The target is a bacterial Cupin 2 conserved barrel domain protein.

Target sequence: MQLQTGNLFSFEGTRGVDERIDMLVTGRHVNVERIVSMGHASPEGFWYDDSRAEWVVLLSGAAALEFEEDSMLHDMSPGDYVLIEPHCRHRVAWTHAEEPTVWLAIYCER

Starting nanobody binder: QLQLVESGGGLVQPGGSLRLSCEASGFTDSIQATYWYRQAPGKQRELVASIRIYGDTGMADSVKGRFTISRDNAKNTVYLQMNSLRPEDTAIYYCVTKAYIDHVSYDYWGKGTPVTVSS

Predicted starting complex, target first:
């Protein structure tokens, strides 16, 4: 029996100018990933629009999301989560520039 | 090492269509996301579209409704379908793939494929 175990706060750092994405679970109807950001922000005028719902929680660091429908920034602290409904256009407004921001994202068909 | 082969660029009239391809080889199981950037003469590089390995996509407002990004997992190829092309879409288009290898995230850039939209 092989257990798949890990620690969401264990990573060797980031070497790109952008986010680190780790696929933790891949299924037919559900995907789970860890995202690690260091100062990442979506470019101006760039929006994500996915057919799947996304439940995302910030586990450490700090960030803000922007939703086209809401026009206000949604600040996030550790423990905060958001359910992004399908086709709800969103973007990352900012992430903490000096420490890693760790997210856990779950994508599912509804 | 991960390698990217871009194709599909060229000369097209306004209102026409092109389909860009970005085929990846080597370490393809490590791919997390693929991006299309473009850079026109005298302008800053612009992120045009993105697609993550499981299909989550992003798109710039400047091309919304005209461009579509898609992925063929069996071929490790990402496509950018460009419809209703305008002269302002003229640029060199770059395929960029983010891969996670040995606990380190890397960005791999293609050589670029020129697209010219001329009346």
């Amino acid at each position: 029996m092989q257990l798949q175990t890990g620690n969401l706060f264990s990573f060797e750092g980031t070497r790109g100018v952008d986010e680190r994405i780790d696929m933790l679970v891949t299924g037919r109807h559900v995907n789970v990933e860890r995202i690690v950001s260091m100062g990442h922000a979506s470019p101006e005028g760039f929006w994500y629009d996915d057919s799947r719902a996304e439940w995302v929680v910030l586990l450490s660091g700090a960030a803000a999301l922007e939703f086209e429908e809401d026009s206000m920034l949604h600040d996030m602290s550790p423990g905060d989560y958001v359910l992004i409904e399908p086709h709800c256009r969103h973007r990352v407004a900012w992430t903490h520039a000096e420490e890693p921001t760790v997210w856990l994202a779950i994508y599912c068909e509804r | 090492q991960l390698q990217l082969v871009e194709s599909g660029g060229g000369l097209v009239q306004p209102g026409g269509s092109l389909r860009l391809s970005c085929e990846a080889s080597g370490f393809t199981d490590s791919i997390q996301a693929t991006y299309w950037y473009r850079q026109a003469p005298g302008k800053q590089r612009e992120l045009v579209a993105s697609i993550r390995i499981y299909g989550d996509t992003g798109m710039a407002d400047s091309v919304k409704g005209r461009f579509t990004i898609s992925r063929d997992n069996a071929k490790n190829t990402v496509y950018l379908q460009m419809n209703s092309l305008r002269p302002e879409d003229t640029a060199i288009y770059y395929c960029v793939t983010k891969a996670y290898i040995d606990h380190v995230s890397y960005d791999y850039w293609g050589k670029g494929t020129p697209v010219t939209v001329s009346s």

Every structure and change in binding described here comes from a computational model, and none has been observed experimentally.

## Mutant 1: Y100Q

What happens when Tyr100, in the binder's CDR3 loop, becomes glutamine?

Prediction: The mutant is expected to be a stronger binder than the starting design. Tyrosine lies against target Arg20 and hydrogen-bonds to it, whereas glutamine bonds to target Asp22. Binder Lys98 also gains contact with target Ile21. A slimmer, neutral amide may suit this strand of mixed charges better than a ring. Y100Q is kept, making this mutant the incumbent, the design on which the next mutation is made.

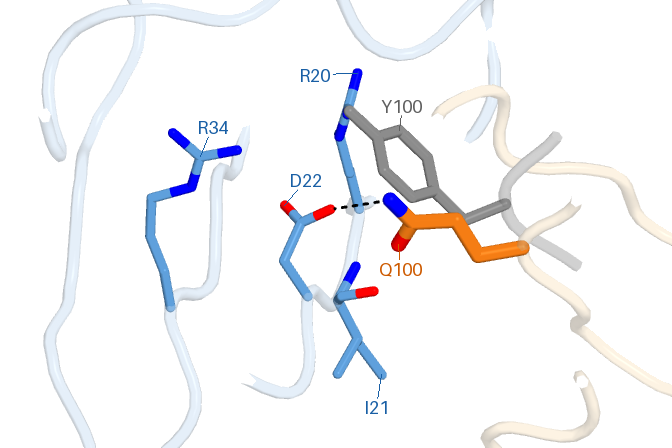
Y100Q, with the old side chain in gray, the new one in orange, and target Arg20, Ile21, Asp22 and Arg34 in blue. Here and below, any dashes link polar atoms that lie close in one sampled model; the text counts only contacts that most of the models share.

## Mutant 2: D56A

How does binding respond if Asp56 in the binder's CDR2 is trimmed to alanine?

Prediction: Predicted binding is far stronger. Aspartate touches target Asp50 and Tyr107, placing its negative charge near those of target Asp50 and Glu54. Alanine only grazes target Asp50 and Arg52, so the benefit probably comes from relieving repulsion. Elsewhere, binder Ile53 meets target Met23, and binder Ser105 forms a backbone hydrogen bond with target Arg15. D56A joins Y100Q in the incumbent.

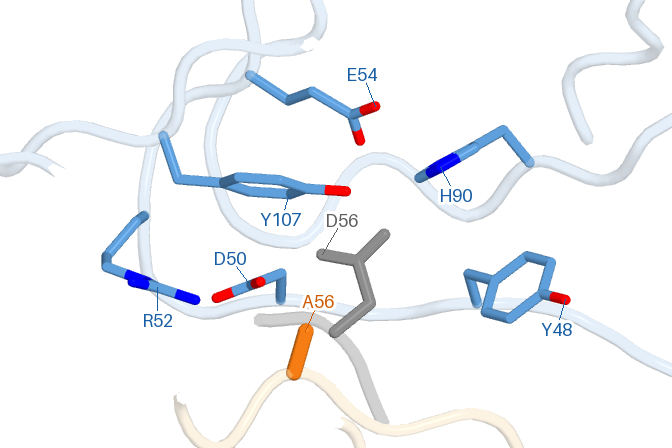
D56A among target Tyr48, Asp50, Arg52, Glu54 and Tyr107.

## Mutant 3: Q32R

What does a long, positively charged arginine do in place of the binder's CDR1 residue Gln32?

Prediction: This mutant is expected to be a weaker binder than the incumbent. Arginine retains glutamine's contact with target Ile21 and also reaches Met23. However, binder Ile53 leaves that methionine, and binder Ser105 and Tyr106 let go of target Arg15. Accommodating the longer side chain may unsettle the other loops. Gln32 stays.

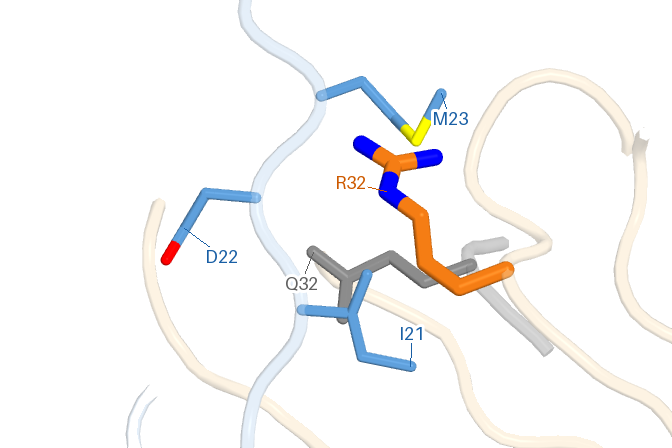
Q32R beside target Ile21, Asp22 and Met23.

## Mutant 4: G58I

Gly58 in the binder's CDR2 has no side chain. What if it becomes isoleucine?

Prediction: Predicted binding is far weaker. Glycine makes only glancing contact with target Phe46, Trp47 and Tyr48, but its binder neighbors Thr57 and Met59 pair backbone to backbone with that target strand. The mutant cannot be placed reliably on the target, so its contacts are unknown. A branched side chain plausibly pushes the paired backbones apart. The incumbent keeps glycine.

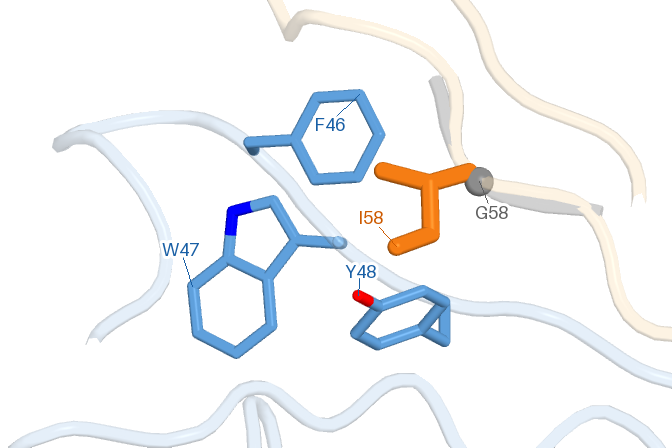
G58I laid onto the earlier design's pose, with target Phe46, Trp47 and Tyr48.

## Mutant 5: Q32V

How does a short, hydrophobic valine compare with the binder's Gln32?

Prediction: Valine gives weaker predicted binding and is not adopted. It rests against target Ile21 as glutamine does, yet binder Ser105 and Tyr106 again lose touch with target Arg15. Since both arginine and valine preserve the Ile21 contact, that contact alone seems insufficient. Glutamine's particular length and polarity may help position the neighboring loops.

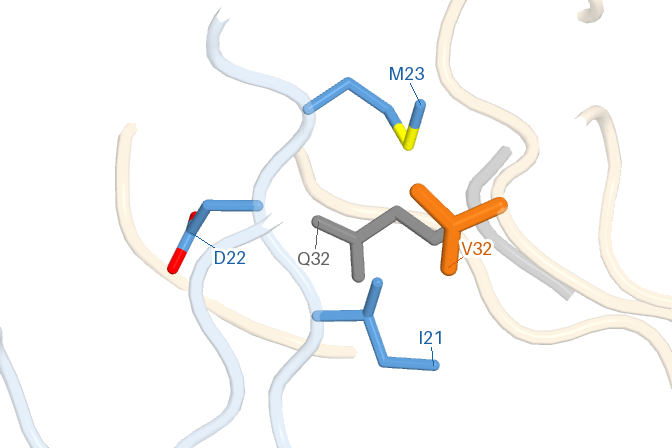
Q32V next to target Ile21, Asp22 and Met23.

## Mutant 6: Y54N

What follows from exchanging Tyr54 in the binder's CDR2 for asparagine?

Prediction: Predicted binding is about the same. Tyrosine lies against target Met23, Asn31 and Tyr107, hydrogen-bonding to the last. Asparagine still touches Met23 and Asn31, and it hydrogen-bonds to target Glu33 and, through its backbone, to target Arg52. These new bonds may offset the loss of the ring and of the contacts that binder Gln32 and Lys98 make with target Ile21. The incumbent retains tyrosine.

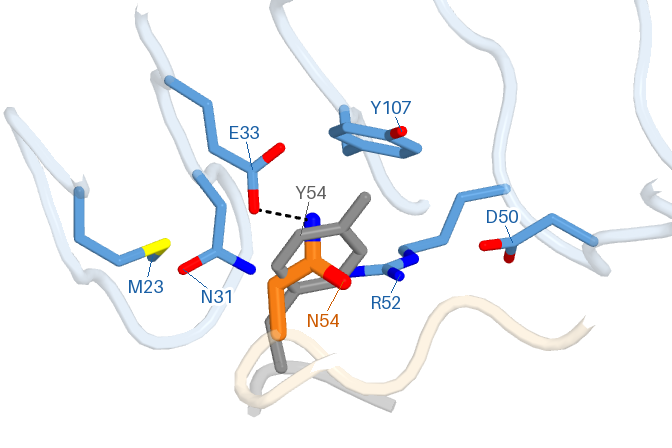
Y54N surrounded by target Met23, Asn31, Glu33, Arg52 and Tyr107.

## Mutant 7: I53N

Next door in the binder's CDR2, what is the effect of turning hydrophobic Ile53 into polar asparagine?

Prediction: The mutant is expected to bind about as well as the incumbent. Isoleucine leans on target Met23, while asparagine finds no lasting partner on the target. That hydrophobic contact therefore seems to contribute little. The mutation is not carried forward.

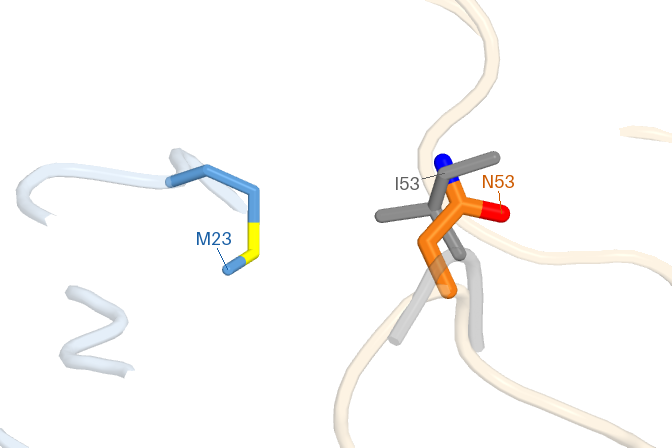
I53N shown with target Met23.

## Mutant 8: Y54D

Suppose the binder's Tyr54 becomes aspartate. How does the design fare?

Prediction: It is expected to be a far weaker binder, so Tyr54 remains. Aspartate keeps the contact with target Met23, gives up target Asn31 and Tyr107, and forms a salt bridge with target Arg52, but it also sits against the negative charge of target Glu33. Elsewhere, salt bridges appear from binder Lys64 and Lys98 to target Glu68 and Asp18, respectively, while Lys98 releases target Glu19. Because the similarly sized asparagine is tolerated, charge is the likely problem: an amide can donate a hydrogen bond to Glu33, whereas a carboxylate repels it.

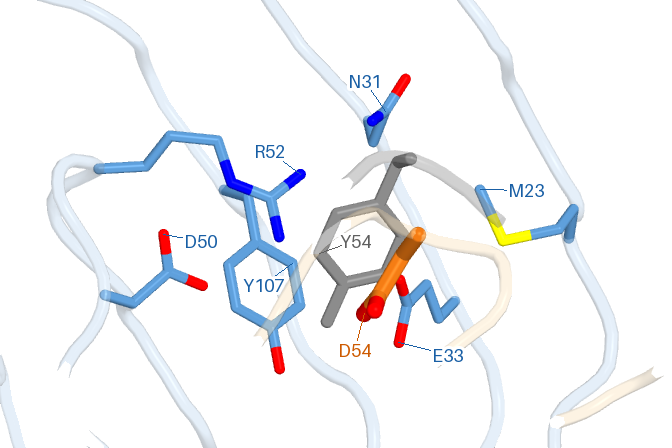
Y54D with target Met23, Asn31, Glu33, Arg52 and Tyr107.

## Mutant 9: I53Y

What happens with a large aromatic tyrosine in place of the binder's Ile53?

Prediction: Predicted binding is essentially unchanged. Tyrosine contacts target Met23 as isoleucine does. Binder Gln32 now reaches that methionine too, while binder Lys98 no longer rests on target Glu19. Together with the asparagine result, this suggests a permissive position. Ile53 stays in the incumbent.

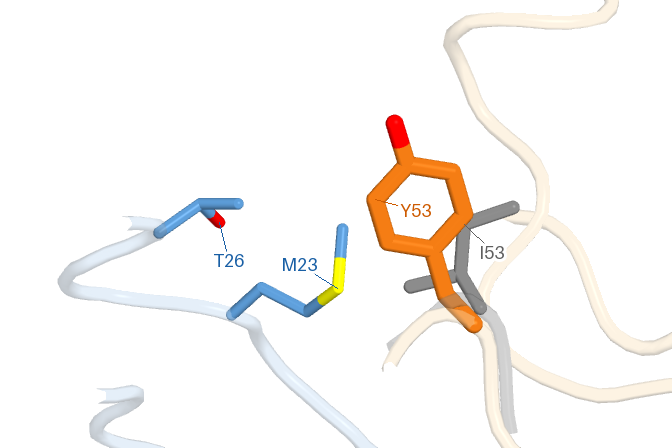
I53Y near target Met23 and Thr26.

## Mutant 10: S50F

Ser50 in the binder's CDR2 lies near aromatic residues of the target. What does phenylalanine do here?

Prediction: Predicted binding is much weaker, and serine is retained. Serine only brushes target Phe46 and Tyr48, and with phenylalanine the model finds no dependable arrangement of the complex. Aromatic rings often pack well together, but this spot may be too cramped to take another comfortably.

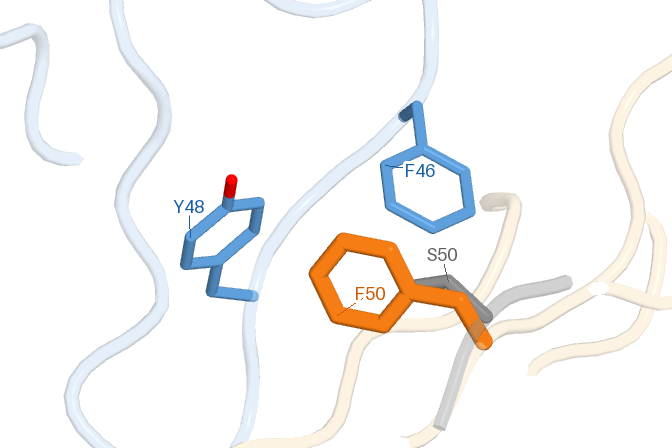
S50F alongside target Phe46 and Tyr48.

## Mutant 11: S105D

What comes of replacing Ser105 in the binder's CDR3 with negatively charged aspartate?

Prediction: The mutant is expected to be a stronger binder. Serine makes backbone hydrogen bonds with target Gly13 and Arg15 and touches Thr14 and Arg20, whereas aspartate merely skims target Glu19 and Arg20. Binder Tyr35 gains contact with target Val17, and binder Lys64 forms a salt bridge with target Glu68. Against that, binder Gln32, Ile53 and Tyr54 lose some packing, and binder Arg52 approaches the target's own Arg52. Attraction to target Arg20 might help, but the contacts do not clearly explain the gain. S105D joins Y100Q and D56A in the incumbent.

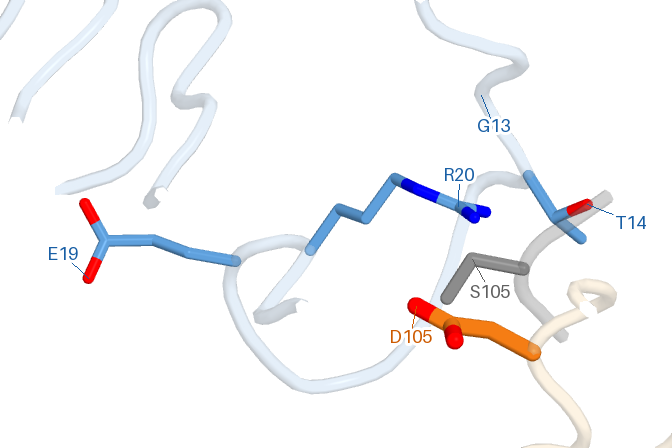
S105D with target Gly13, Thr14, Glu19 and Arg20.

## Mutant 12: G58D

How does the updated incumbent respond to aspartate at the binder's Gly58?

Prediction: Predicted binding is far weaker, so glycine stays. Where glycine fits lightly beside target Phe46, Trp47 and Tyr48, aspartate leaves the complex without a trustworthy structure. A charged residue and a hydrophobic one thus fare alike, which points to a shortage of space or a need for glycine's unusual backbone freedom.

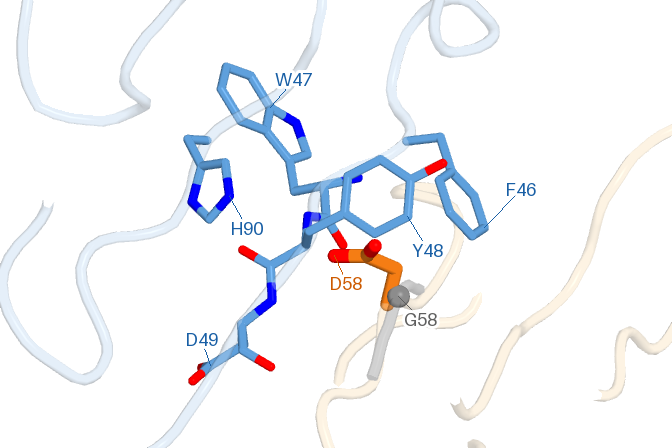
G58D laid onto the earlier design's pose, with target Phe46, Trp47, Tyr48, Asp49 and His90.

## Mutant 13: Y35G

What if Tyr35 in the binder's CDR1 is replaced by glycine?

Prediction: A weaker binder is expected. Tyrosine rests on target Val17 and Asp18 and hydrogen-bonds to Asp18, while glycine makes no persistent contact. Binder Lys98 also loses its bond to the backbone of target Glu19, and binder Asp107 parts from target Gly16. The tyrosine probably helps hold this target loop against the binder, and the incumbent keeps it.

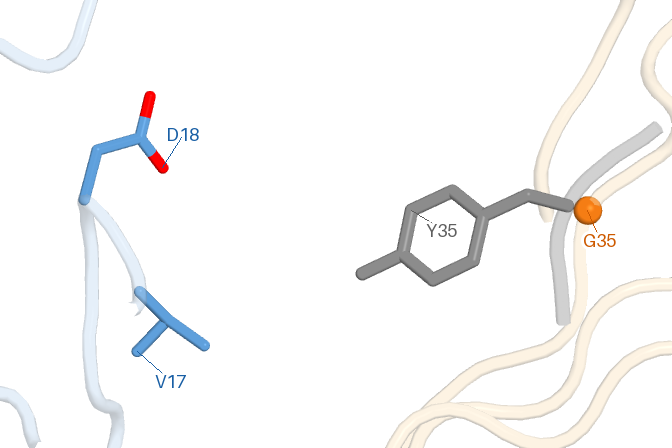
Y35G beside target Val17 and Asp18.

## Mutant 14: Q100D

What is the effect of changing the binder's Gln100 to aspartate?

Prediction: The mutant is expected to be a much weaker binder. In the incumbent, glutamine hydrogen-bonds to the backbone of target Ile21. Aspartate trades this for a salt bridge with target Arg20, but comes close to negatively charged target Asp22. Binder Gln32 loses its own bond to the Ile21 backbone as well. Repulsion and lost hydrogen bonds apparently outweigh the salt bridge, and Gln100 is retained.

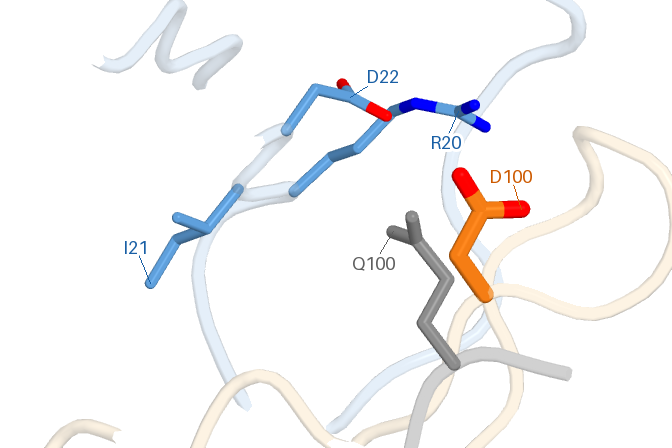
Q100D next to target Arg20, Ile21 and Asp22.

## Mutant 15: H103K

How does lysine compare with His103 in the binder's CDR3?

Prediction: Predicted binding stays about level. Both residues hydrogen-bond to target Arg20 through their backbone, which may be why the side chain matters little. Binder Tyr35 loses its packing against target Val17 and Asp18, while the Arg52 residues of binder and target move apart. The incumbent keeps histidine.

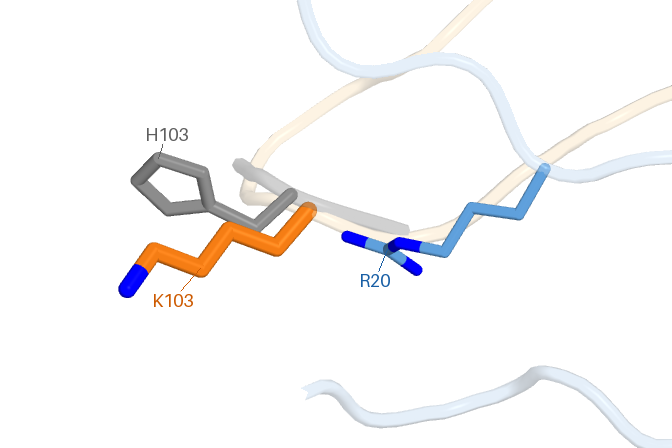
H103K shown with target Arg20.

## Mutant 16: S50F with Asp105 present

With S105D in the incumbent, what does phenylalanine do at the binder's Ser50?

Prediction: Predicted binding is weaker, and serine stays. This time the model does place the ring against target Phe46 and Tyr48, which serine scarcely reaches, and the Arg52 residues of binder and target separate. These apparently favorable changes do not explain the loss. As before, the bulk may strain the fit nearby.

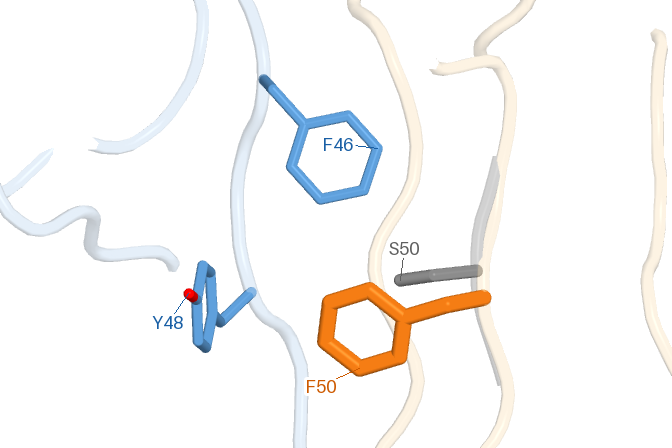
S50F in the design carrying Asp105, with target Phe46 and Tyr48.

## What the target wants from a binder

The best design overall carries D56A, Y100Q and S105D. Its interface is modelled with confidence, and its predicted binding is far stronger than that of the starting design.

Final sequence: QLQLVESGGGLVQPGGSLRLSCEASGFTDSIQATYWYRQAPGKQRELVASIRIYGATGMADSVKGRFTISRDNAKNTVYLQMNSLRPEDTAIYYCVTKAQIDHVDYDYWGKGTPVTVSS

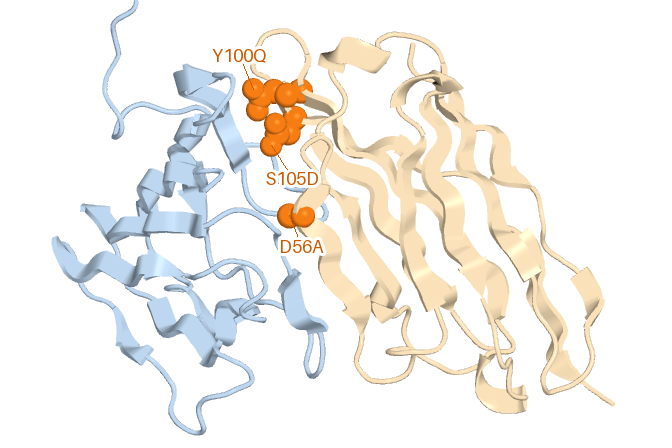
The whole final complex, with the target in pale blue, the binder in pale orange, and the side chains changed by D56A, Y100Q and S105D as orange spheres.

The predictions favor a binder that lies closely along target Gly45 to Asp49, held by backbone hydrogen bonds from binder Thr57, Met59 and Asp61. Beside this pairing, they favor glycine at binder position 58 and a small serine over phenylalanine at 50. Salt bridges from binder Arg52 to target Glu33 and from binder Asp61 to target Arg89 also feature, though no mutant tests them.

Along target Val17 to Asp22, the predictions favor tyrosine at binder position 35 for packing and hydrogen bonding, and glutamines at 32 and 100, whose neutral amides can bond to the backbone of target Ile21. Binder positions 53 and 103 tolerate the replacements tried.

Charge has to be judged locally. The predictions favor alanine at binder position 56 and uncharged tyrosine or asparagine at 54. They disfavor aspartate at 54, 56 and 100, where it approaches acidic target residues, even when it also makes a salt bridge. At binder position 105, where it only lightly meets the target, they prefer aspartate to serine.